Scientist: The target is the immunity repressor protein of Bacillus phage phi105: MTVGQRIKAIRKERKLTQVQLAEKANLSRSYLADIERDRYNPSLSTLEAVAGALGIQVSAIVGEETLIKEEQAEYNSKEEKDIAKRMEEIRKDLEKSDGLSFSGEPMSQEAVESLMEAMEHIVRQTQRINKKYTPKKYRNDDQE

The starting antibody Fv, numbered sequentially along each chain, is: VH: QITLKESGPTLVKPTQTLTLTCTVSGFSLTDDLIHWIRQPPGKALEWLGVIWDVGPTAYNAAFMSRLTITKDNSKNQVVLTMNNMDPVDTATYYCAREPSSYPAFDYWGQGTLVTVSS VL: DIQMTQSPSSLSASVGDRVTITCKASQDINKYLAWYQQKPGKAPKLLIYDASNRATGVPDRFSGSGYGTDFTFTISSLQPEDIATYFCQQLNSLPLTFGQGTKLEIK

Folding the sequences together gives this model.
Amino acid sequence: MTVGQRIKAIRKERKLTQVQLAEKANLSRSYLADIERDRYNPSLSTLEAVAGALGIQVSAIVGEETLIKEEQAEYNSKEEKDIAKRMEEIRKDLEKSDGLSFSGEPMSQEAVESLMEAMEHIVRQTQRINKKYTPKKYRNDDQE
Amino acid sequence: QITLKESGPTLVKPTQTLTLTCTVSGFSLTDDLIHWIRQPPGKALEWLGVIWDVGPTAYNAAFMSRLTITKDNSKNQVVLTMNNMDPVDTATYYCAREPSSYPAFDYWGQGTLVTVSS
Amino acid sequence: DIQMTQSPSSLSASVGDRVTITCKASQDINKYLAWYQQKPGKAPKLLIYDASNRATGVPDRFSGSGYGTDFTFTISSLQPEDIATYFCQQLNSLPLTFGQGTKLEIK
């Protein structure tokens, strides 16, 4: 059965209309109808909202292997956000201190931005080295 | 009475951004979907994208990096933005309604010809 | 992406003739096929939805049939005002795709 067919079957078992399920999942009825028809591949977060509204685990509509792949993609995106957050913290720390001097002169904004770019590359390289400690389910497939 | 009307510029220079507005009346943007379609002169229709009321937008992958569709229910408007226009984007642009009752485009705007040239 | 292939690409017929146009989908699209009429300089007009249902106000001479991948559109008795380009559209899955069209002319 497809994802849409499973949602439709469970919704009917729960005796819910499309309108009722869509309202519970905070979706429009037309969007839910397109999901049930398999017209569109919904995001995992949308499927989690539908599963929550049905009172089931999202694995009941997508399967465990699909969930592992989607969690890996979210973990990689979270890694990028974490890098961005750390770089902003470093920038704030540089602004709080008297700033780094280069050749005895205060750094210009252009020099600070150049330093931040270089530090970002170093942080990303360190993250790549440290990936051997990432739990296996969050690693990219090319690193298995 | 159900109507759709596209409005916006008819001449755009290469690299500029196209903004078209579909103004609708006689139906609710919460119930029915608005799609954008274009037709290059003498060629087949090409689907560009759709917007749901509560949910994402979806775009044709061929245009995805350049397209944005938004809506304003209070103004009965759906807006298409297409970046980095090129002469090959010269076409008649339509908005069309997909009703909640069946999949088809039952009402179309009259269309607007957008010419992209220097 | 689902390709829609129409046959023929152009067609010439006399008033009163039966006209048949076919549309083939590259994948199963269930019943989710629409037929449109487009006259020069005008927006398309919906004729048939769900492969076989006439839209409101469409004359009885227009009909459609098919399921899955092979679809047929028929004009039972061609009228002078039927000069137009006709095309199919699948609405089964995104991206929505159209046939290339069939130009119908009167002899």
């Amino acid at each position: 059965m497809t994802v849409g067919q499973r949602i439709k079957a469970i919704r009917k078992e729960r005796k819910l209309t499309q309108v009722q399920l869509a309202e519970k999942a905070n979706l429009s009825r037309s969007y839910l109808a397109d999901i049930e028809r398999d017209r569109y591949n919904p995001s995992l977060s949308t499927l989690e909202a539908v599963a929550g509204a049905l009172g089931i685990q999202v694995s009941a509509i997508v399967g465990e292997e699909t969930l592992i792949k989607e969690e890996q993609a979210e973990y990689n995106s979270k890694e990028e956000k974490d890098i961005a957050k750390r770089m902003e913290e470093i920038r704030k720390d540089l602004e709080k201190s008297d700033g780094l001097s280069f050749s005895g002169e205060p750094m210009s904004q252009e020099a600070v931005e150049s330093l931040m770019e270089a530090m970002e590359h170093i942080v990303r390289q360190t993250q790549r080295i440290n990936k051997k400690y990432t739990p296996k389910k969050y690693r990219n497939d090319d690193q298995e | 009475q159900i109507t759709l009307k596209e409005s916006g510029p008819t001449l755009v220079k290469p690299t500029q951004t196209l903004t078209l507005t579909c103004t609708v009346s006689g139906f609710s943007l919460t119930d029915d979907l608005i799609h954008w379609i274009r037709q290059p002169p003498g060629k087949a229709l090409e689907w560009l994208g759709v917007i749901w009321d509560v949910g994402p937008t979806a775009y044709n992958a061929a245009f995805m990096s350049r397209l944005t569709i938004t809506k304003d229910n209070s103004k009965n408007q759906v807006v298409l933005t297409m970046n980095n226009m090129d002469p090959v984007d010269t076409a008649t642009y339509y908005c069309a309604r997909e009703p909640s009752s069946y999949p088809a485009f039952d009402y179309w705007g009259q269309g607007t010809l957008v010419t992209v040239s220097s | 992406d689902i390709q829609m292939t129409q046959s023929p690409s152009s067609l010439s017929a006399s008033v009163g003739d039966r006209v048949t146009i076919t549309c083939k989908a590259s994948q199963d699209i269930n019943k989710y096929l629409a037929w449109y009429q487009q006259k020069p300089g005008k927006a398309p007009k919906l004729l048939i939805y769900d492969a076989s249902n006439r839209a409101t106000g469409v004359p009885d001479r227009f009909s459609g049939s098919g399921y899955g991948t092979d679809f047929t559109f028929t004009i039972s008795s061609l009228q002078p005002e039927d000069i137009a380009t006709y095309f199919c559209q699948q609405l089964n899955s995104l991206p929505l795709t159209f046939g290339q069209g069939t130009k119908l002319e009167i002899k």

Colleague: All structures and outcomes here are computed predictions, with nothing measured in a lab.

Scientist: The first mutant is heavy Val54Ile, where valine rests against target Ser28. What happens?

Colleague: Predicted binding is stronger, making this the current lead. Isoleucine keeps that contact and reaches target Leu27 and Tyr31, so its extra carbon probably improves packing. The heavy Ser100 backbone also gains a hydrogen bond to target Arg29, while heavy Trp52 leaves target Ser30.

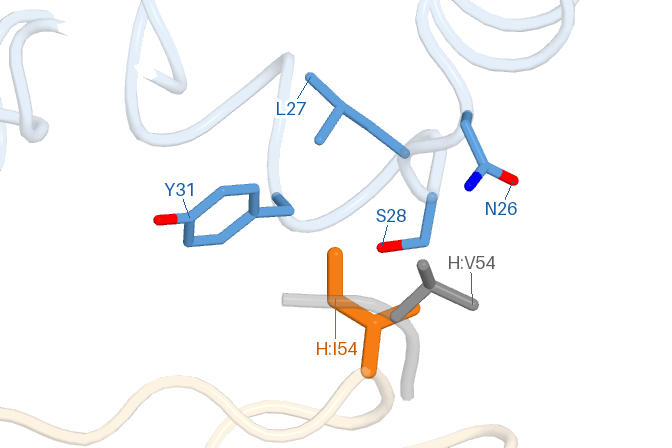
Heavy Val54Ile, with the old side chain gray, the new one orange, and target Leu27, Ser28 and Tyr31 blue. Each close-up shows one of several predicted models, with close polar atoms joined by dashes; some don't hold up in repeat predictions, and the text doesn't count them.

Scientist: Heavy Pro56 lies against target Tyr31. What about Pro56Leu?

Colleague: It ranks worse, although leucine still meets Tyr31 and contacts appear elsewhere, including heavy Ala58 with target Tyr40. Proline's rigidity may help shape CDR-H2.

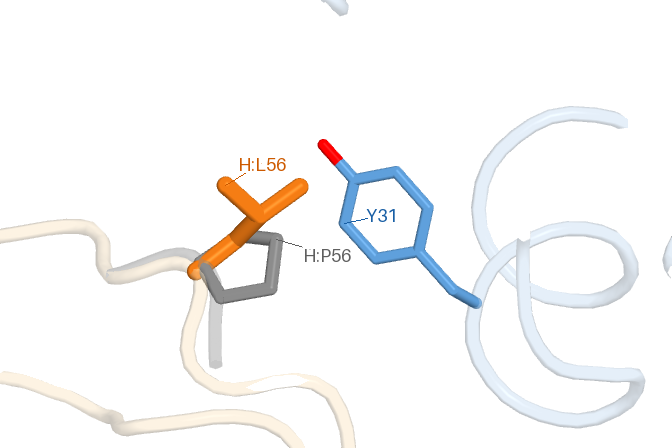
Heavy Pro56Leu beside target Tyr31.

Scientist: And light Leu91Arg, where the backbone hydrogen-bonds to target Arg39?

Colleague: A large predicted loss, with no reliable pose. Positive charge is probably unwelcome near target Arg37 and Arg39.

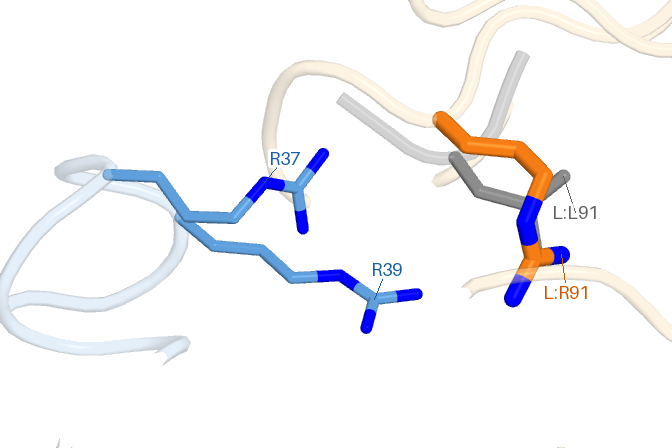
Light Leu91Arg with target Arg37 and Arg39.

Scientist: Heavy Glu98 in CDR-H3 forms a salt bridge with target Arg39. How does Glu98Gln fare?

Colleague: Predicted binding is far weaker, and the antibody's placement becomes uncertain. Glutamine is similar in size but neutral, which suggests the charge matters.

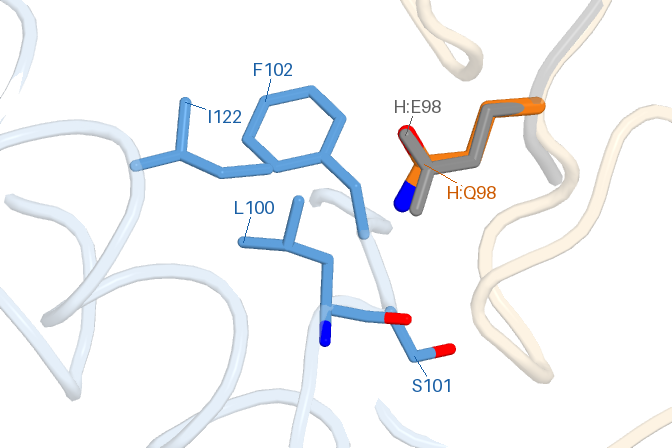
Heavy Glu98Gln with target Leu100, Ser101, Phe102 and Ile122.

Scientist: Light Ser93 in CDR-L3 only brushes target Arg39. What does Ser93Tyr do?

Colleague: The mutant ranks worse. Tyrosine settles against target Asp38, and heavy Tyr59 and Met64 pick up target Gln143. These added contacts don't explain the loss.

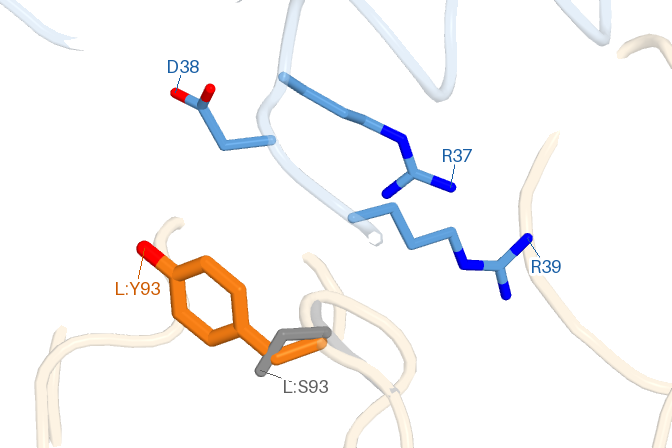
Light Ser93Tyr with target Arg37, Asp38 and Arg39.

Scientist: Suppose heavy Glu98Gln comes with heavy Ser100Thr and light Asn92Glu. Glu98 pairs with target Arg39, the serine's backbone bonds to target Arg29, and the asparagine grazes Arg39.

Colleague: That ranks far worse, without a dependable pose. Removing the salt bridge may be enough to account for it, and neither accompanying mutation can be judged separately.

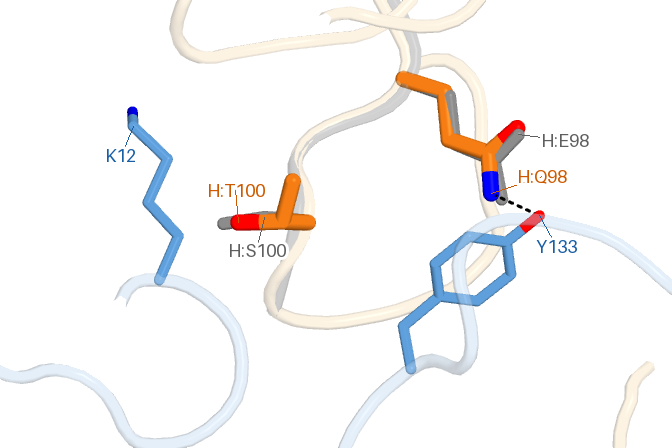
Heavy Glu98Gln and Ser100Thr with target Lys12 and Tyr133.

Scientist: Heavy Trp52 sits against target Tyr31 and Tyr40 and hydrogen-bonds to target Asp34. What about Trp52Phe?

Colleague: The predicted loss is large, and no trustworthy pose emerges. Phenylalanine is still aromatic, but it is smaller and has no ring NH to offer Asp34. Either difference could matter.

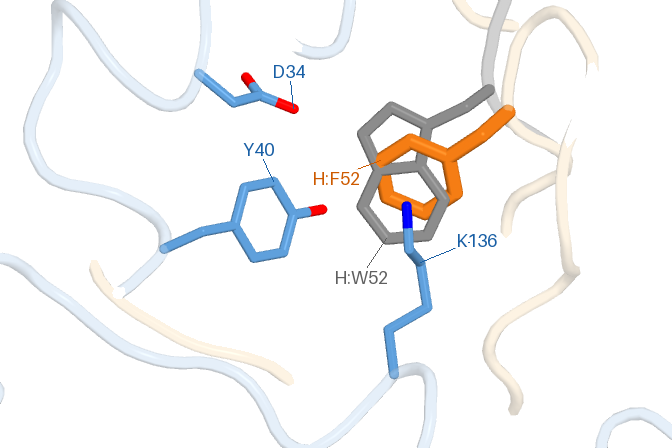
Heavy Trp52Phe with target Asp34, Tyr40 and Lys136.

Scientist: Next come heavy Leu33Met, heavy Ala104Ser and light Leu96Asn together. Leu33 skims target Ser30, Asp34 and Arg39, Ala104 has no consistent contact, and Leu96 just reaches Arg39.

Colleague: This is a predicted gain, and all three enter the current lead. Light Asn96 hydrogen-bonds to target Arg39, while the two heavy positions touch as little as before. The pose moves, the light Asn92 backbone bonds to target Arg37, and light Leu91 loses its bond to Arg39. An amide plausibly suits arginine better than leucine does, but no single mutation can take the credit.

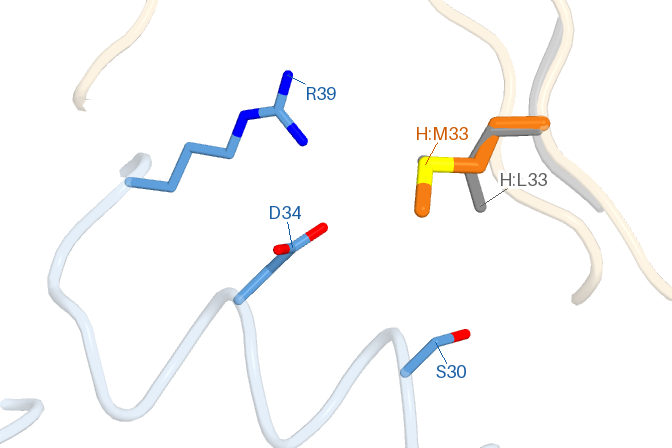
Heavy Leu33Met with target Ser30, Asp34 and Arg39.

Scientist: Heavy Pro103 makes only glancing contact with target Arg37. How does Pro103Ser compare?

Colleague: It ranks slightly better and becomes the current lead. Serine hydrogen-bonds to Arg37, while the pose adjusts and light Asn92 loses its bond to that arginine. This trade may be why the gain is small.

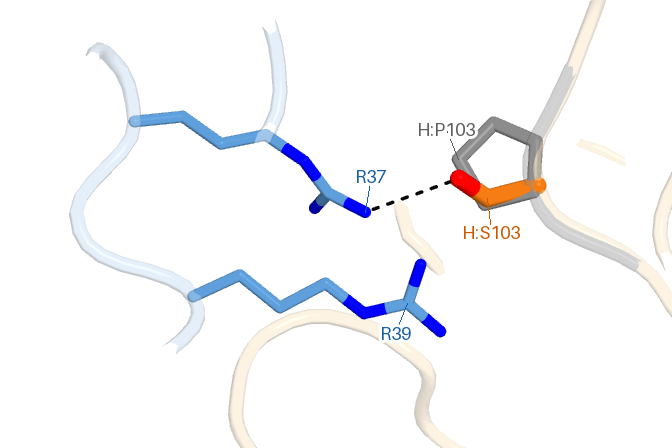
Heavy Pro103Ser with target Arg37 and Arg39.

Scientist: What if heavy Trp52Phe is joined by light Asn92Tyr and Ser93Asp? The tryptophan still engages target Tyr31, Asp34 and Tyr40. Both light residues graze target Arg39, and Asn92 also brushes target Arg37.

Colleague: Predicted binding is much weaker, with no settled placement. That resembles Trp52Phe alone, so the missing tryptophan is the likeliest cause.

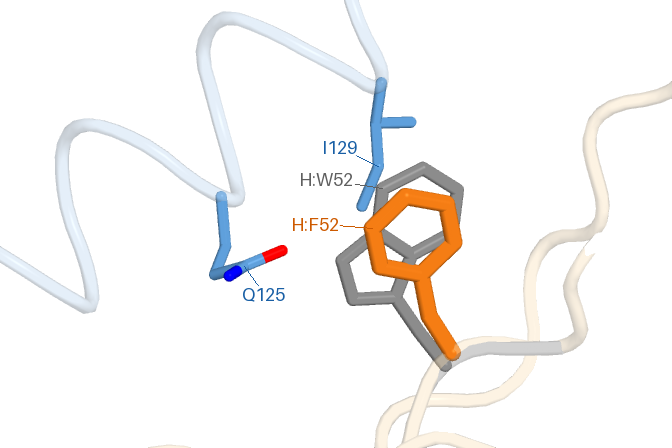
Heavy Trp52Phe with target Gln125 and Ile129.

Scientist: And heavy His35Glu, heavy Pro56Val and light Ser93Glu? The histidine and serine hardly meet target Arg39, and the proline rests on target Tyr31.

Colleague: Together they rank far worse. Valine keeps the Tyr31 contact and light Glu93 lies against Arg39, but neither new glutamate forms a salt bridge. As the antibody moves, heavy Ile54 leaves target Leu27, light Leu94 stops packing against Arg39, and contacts appear near the target's C-terminus. The central fit seems disturbed, though which mutation is responsible is unclear.

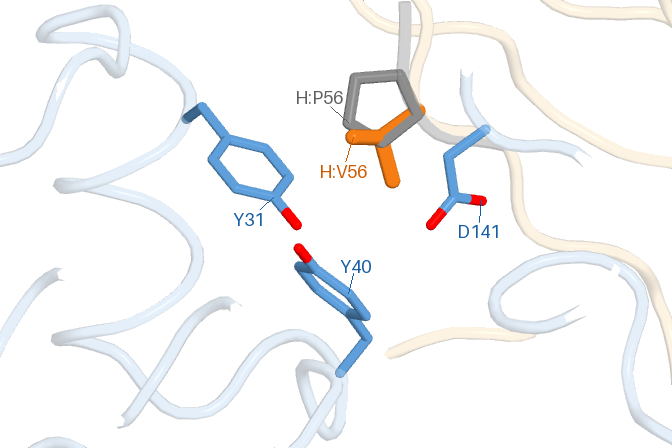
Heavy Pro56Val with target Tyr31, Tyr40 and Asp141.

Scientist: Heavy Ile54 covers target Leu27, Ser28 and Tyr31. What happens with Ile54Ser?

Colleague: Predicted binding weakens. In a shifted pose, serine hydrogen-bonds to Ser28 and heavy Ala58 meets target Tyr40, but isoleucine's packing is gone. Taken with valine, this suggests nonpolar reach is worth more here than a hydrogen bond.

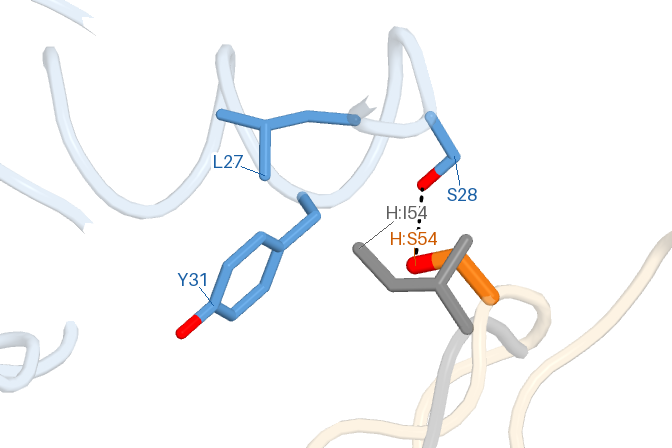
Heavy Ile54Ser with target Leu27, Ser28 and Tyr31.

Scientist: How about heavy Glu98Asp, at the salt bridge to target Arg39?

Colleague: It brings a large predicted loss and leaves the pose in doubt. Aspartate keeps the charge but is one carbon shorter. Since glutamine also loses, the position probably needs both charge and length.

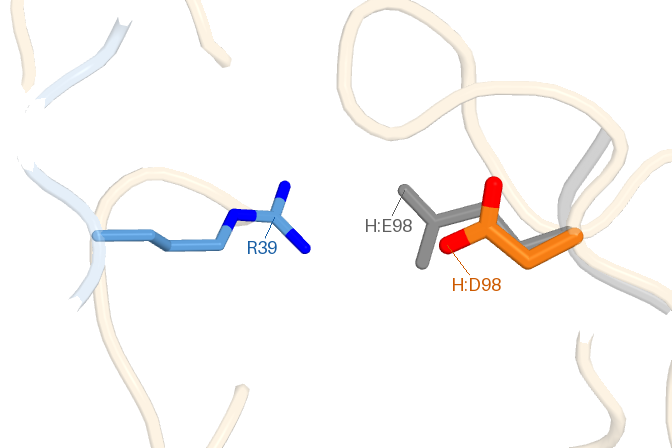
Heavy Glu98Asp with target Arg39.

Scientist: Light Gln27 in CDR-L1 has no lasting contact with the target. What does Gln27Glu do?

Colleague: Predicted binding is about the same, so the current lead stays. Glutamate finds no steady partner either, which probably explains the indifference, although the pose moves and heavy Ile54 leaves target Ser28.

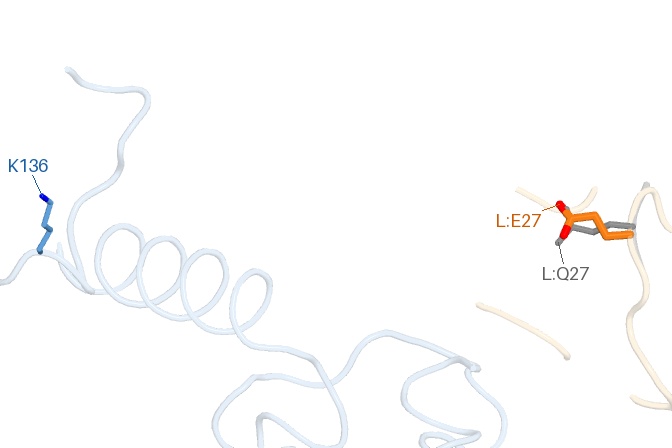
Light Gln27Glu with target Lys136.

Scientist: Back at the proline against target Tyr31, what about heavy Pro56Phe?

Colleague: That mutant ranks far worse and cannot be placed reliably. As with leucine, a larger residue without proline's backbone constraint may suit this loop poorly.

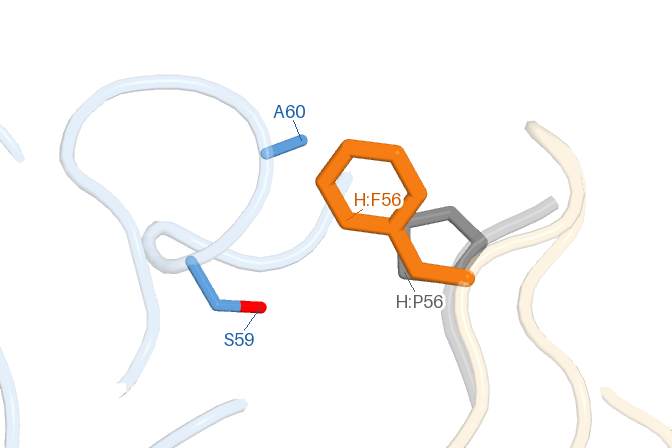
Heavy Pro56Phe with target Ser59 and Ala60.

Scientist: Light Tyr32 leans on target Arg37. How does Tyr32Asp fare?

Colleague: It is a predicted loss, even though aspartate forms a salt bridge with Arg37. The pose changes, the light Leu91 backbone loses the bond it has to Arg37 in the current lead, and heavy Thr15 gains hydrogen bonds outside the main site. The charge pair apparently doesn't repay the lost ring packing and backbone bond.

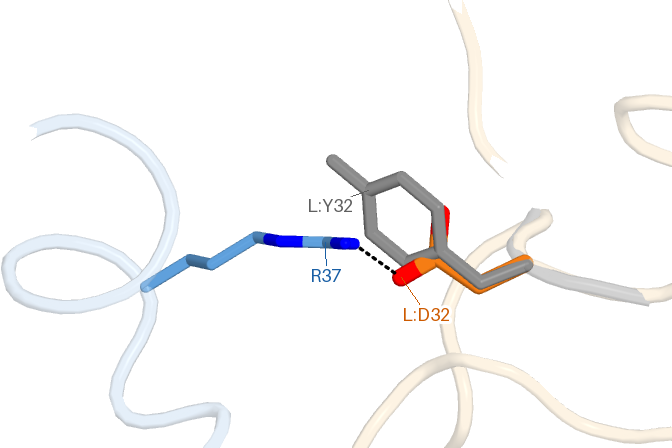
Light Tyr32Asp with target Arg37.

Scientist: Heavy Asp53 hydrogen-bonds to target Ser28 and Ser30. And Asp53Leu?

Colleague: Predicted binding is far weaker, with no convincing pose. Leucine's side chain cannot accept hydrogen bonds, which likely leaves both serines without their partner.

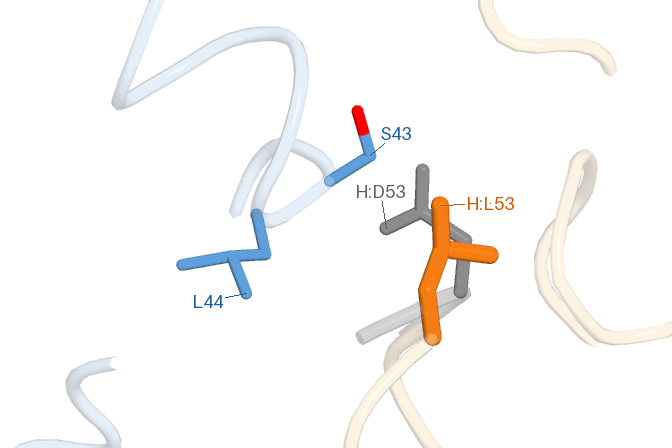
Heavy Asp53Leu with target Ser43 and Leu44.

Scientist: Which design is best overall?

Colleague: The one carrying heavy Leu33Met, Val54Ile, Pro103Ser and Ala104Ser with light Leu96Asn. It ranks far better than the start, and its interface is predicted with confidence. Its sequence is: VH: QITLKESGPTLVKPTQTLTLTCTVSGFSLTDDMIHWIRQPPGKALEWLGVIWDIGPTAYNAAFMSRLTITKDNSKNQVVLTMNNMDPVDTATYYCAREPSSYSSFDYWGQGTLVTVSS VL: DIQMTQSPSSLSASVGDRVTITCKASQDINKYLAWYQQKPGKAPKLLIYDASNRATGVPDRFSGSGYGTDFTFTISSLQPEDIATYFCQQLNSLPNTFGQGTKLEIK

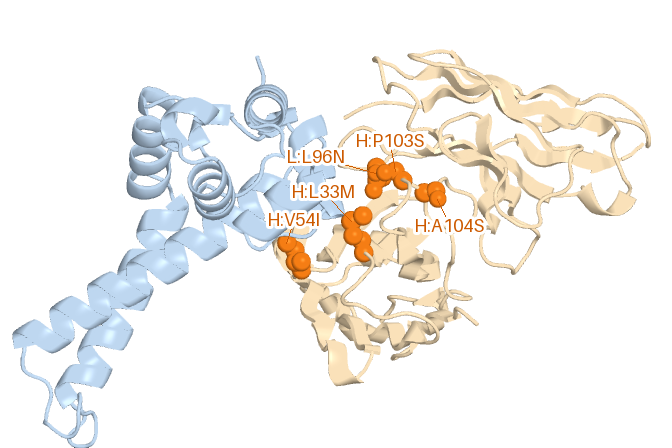
The final complex, with the target pale blue, the antibody pale orange, and side chains that differ from the start as orange spheres.

Scientist: So what does this target want from a binder?

Colleague: The predictions favor well-placed partners for two arginines. Target Arg39 takes a full-length glutamate at heavy 98, with hydrogen bonds from light Asn96 and the light Leu94 backbone. Target Arg37 takes the ring of light Tyr32, the light Leu91 backbone and, for a slight gain, serine at heavy 103.

In CDR-H2, they favor tryptophan at 52 for target Tyr31, Asp34 and Tyr40, aspartate at 53 for target Ser28 and Ser30, nonpolar isoleucine at 54, and proline at 56. They argue against positive charge at light 91, a shorter or neutral residue at heavy 98, a smaller one at heavy 52 or 54, and added bulk at heavy 56 or light 93. Nor do they reward trading the packing at heavy 54 or light 32 for a single polar contact.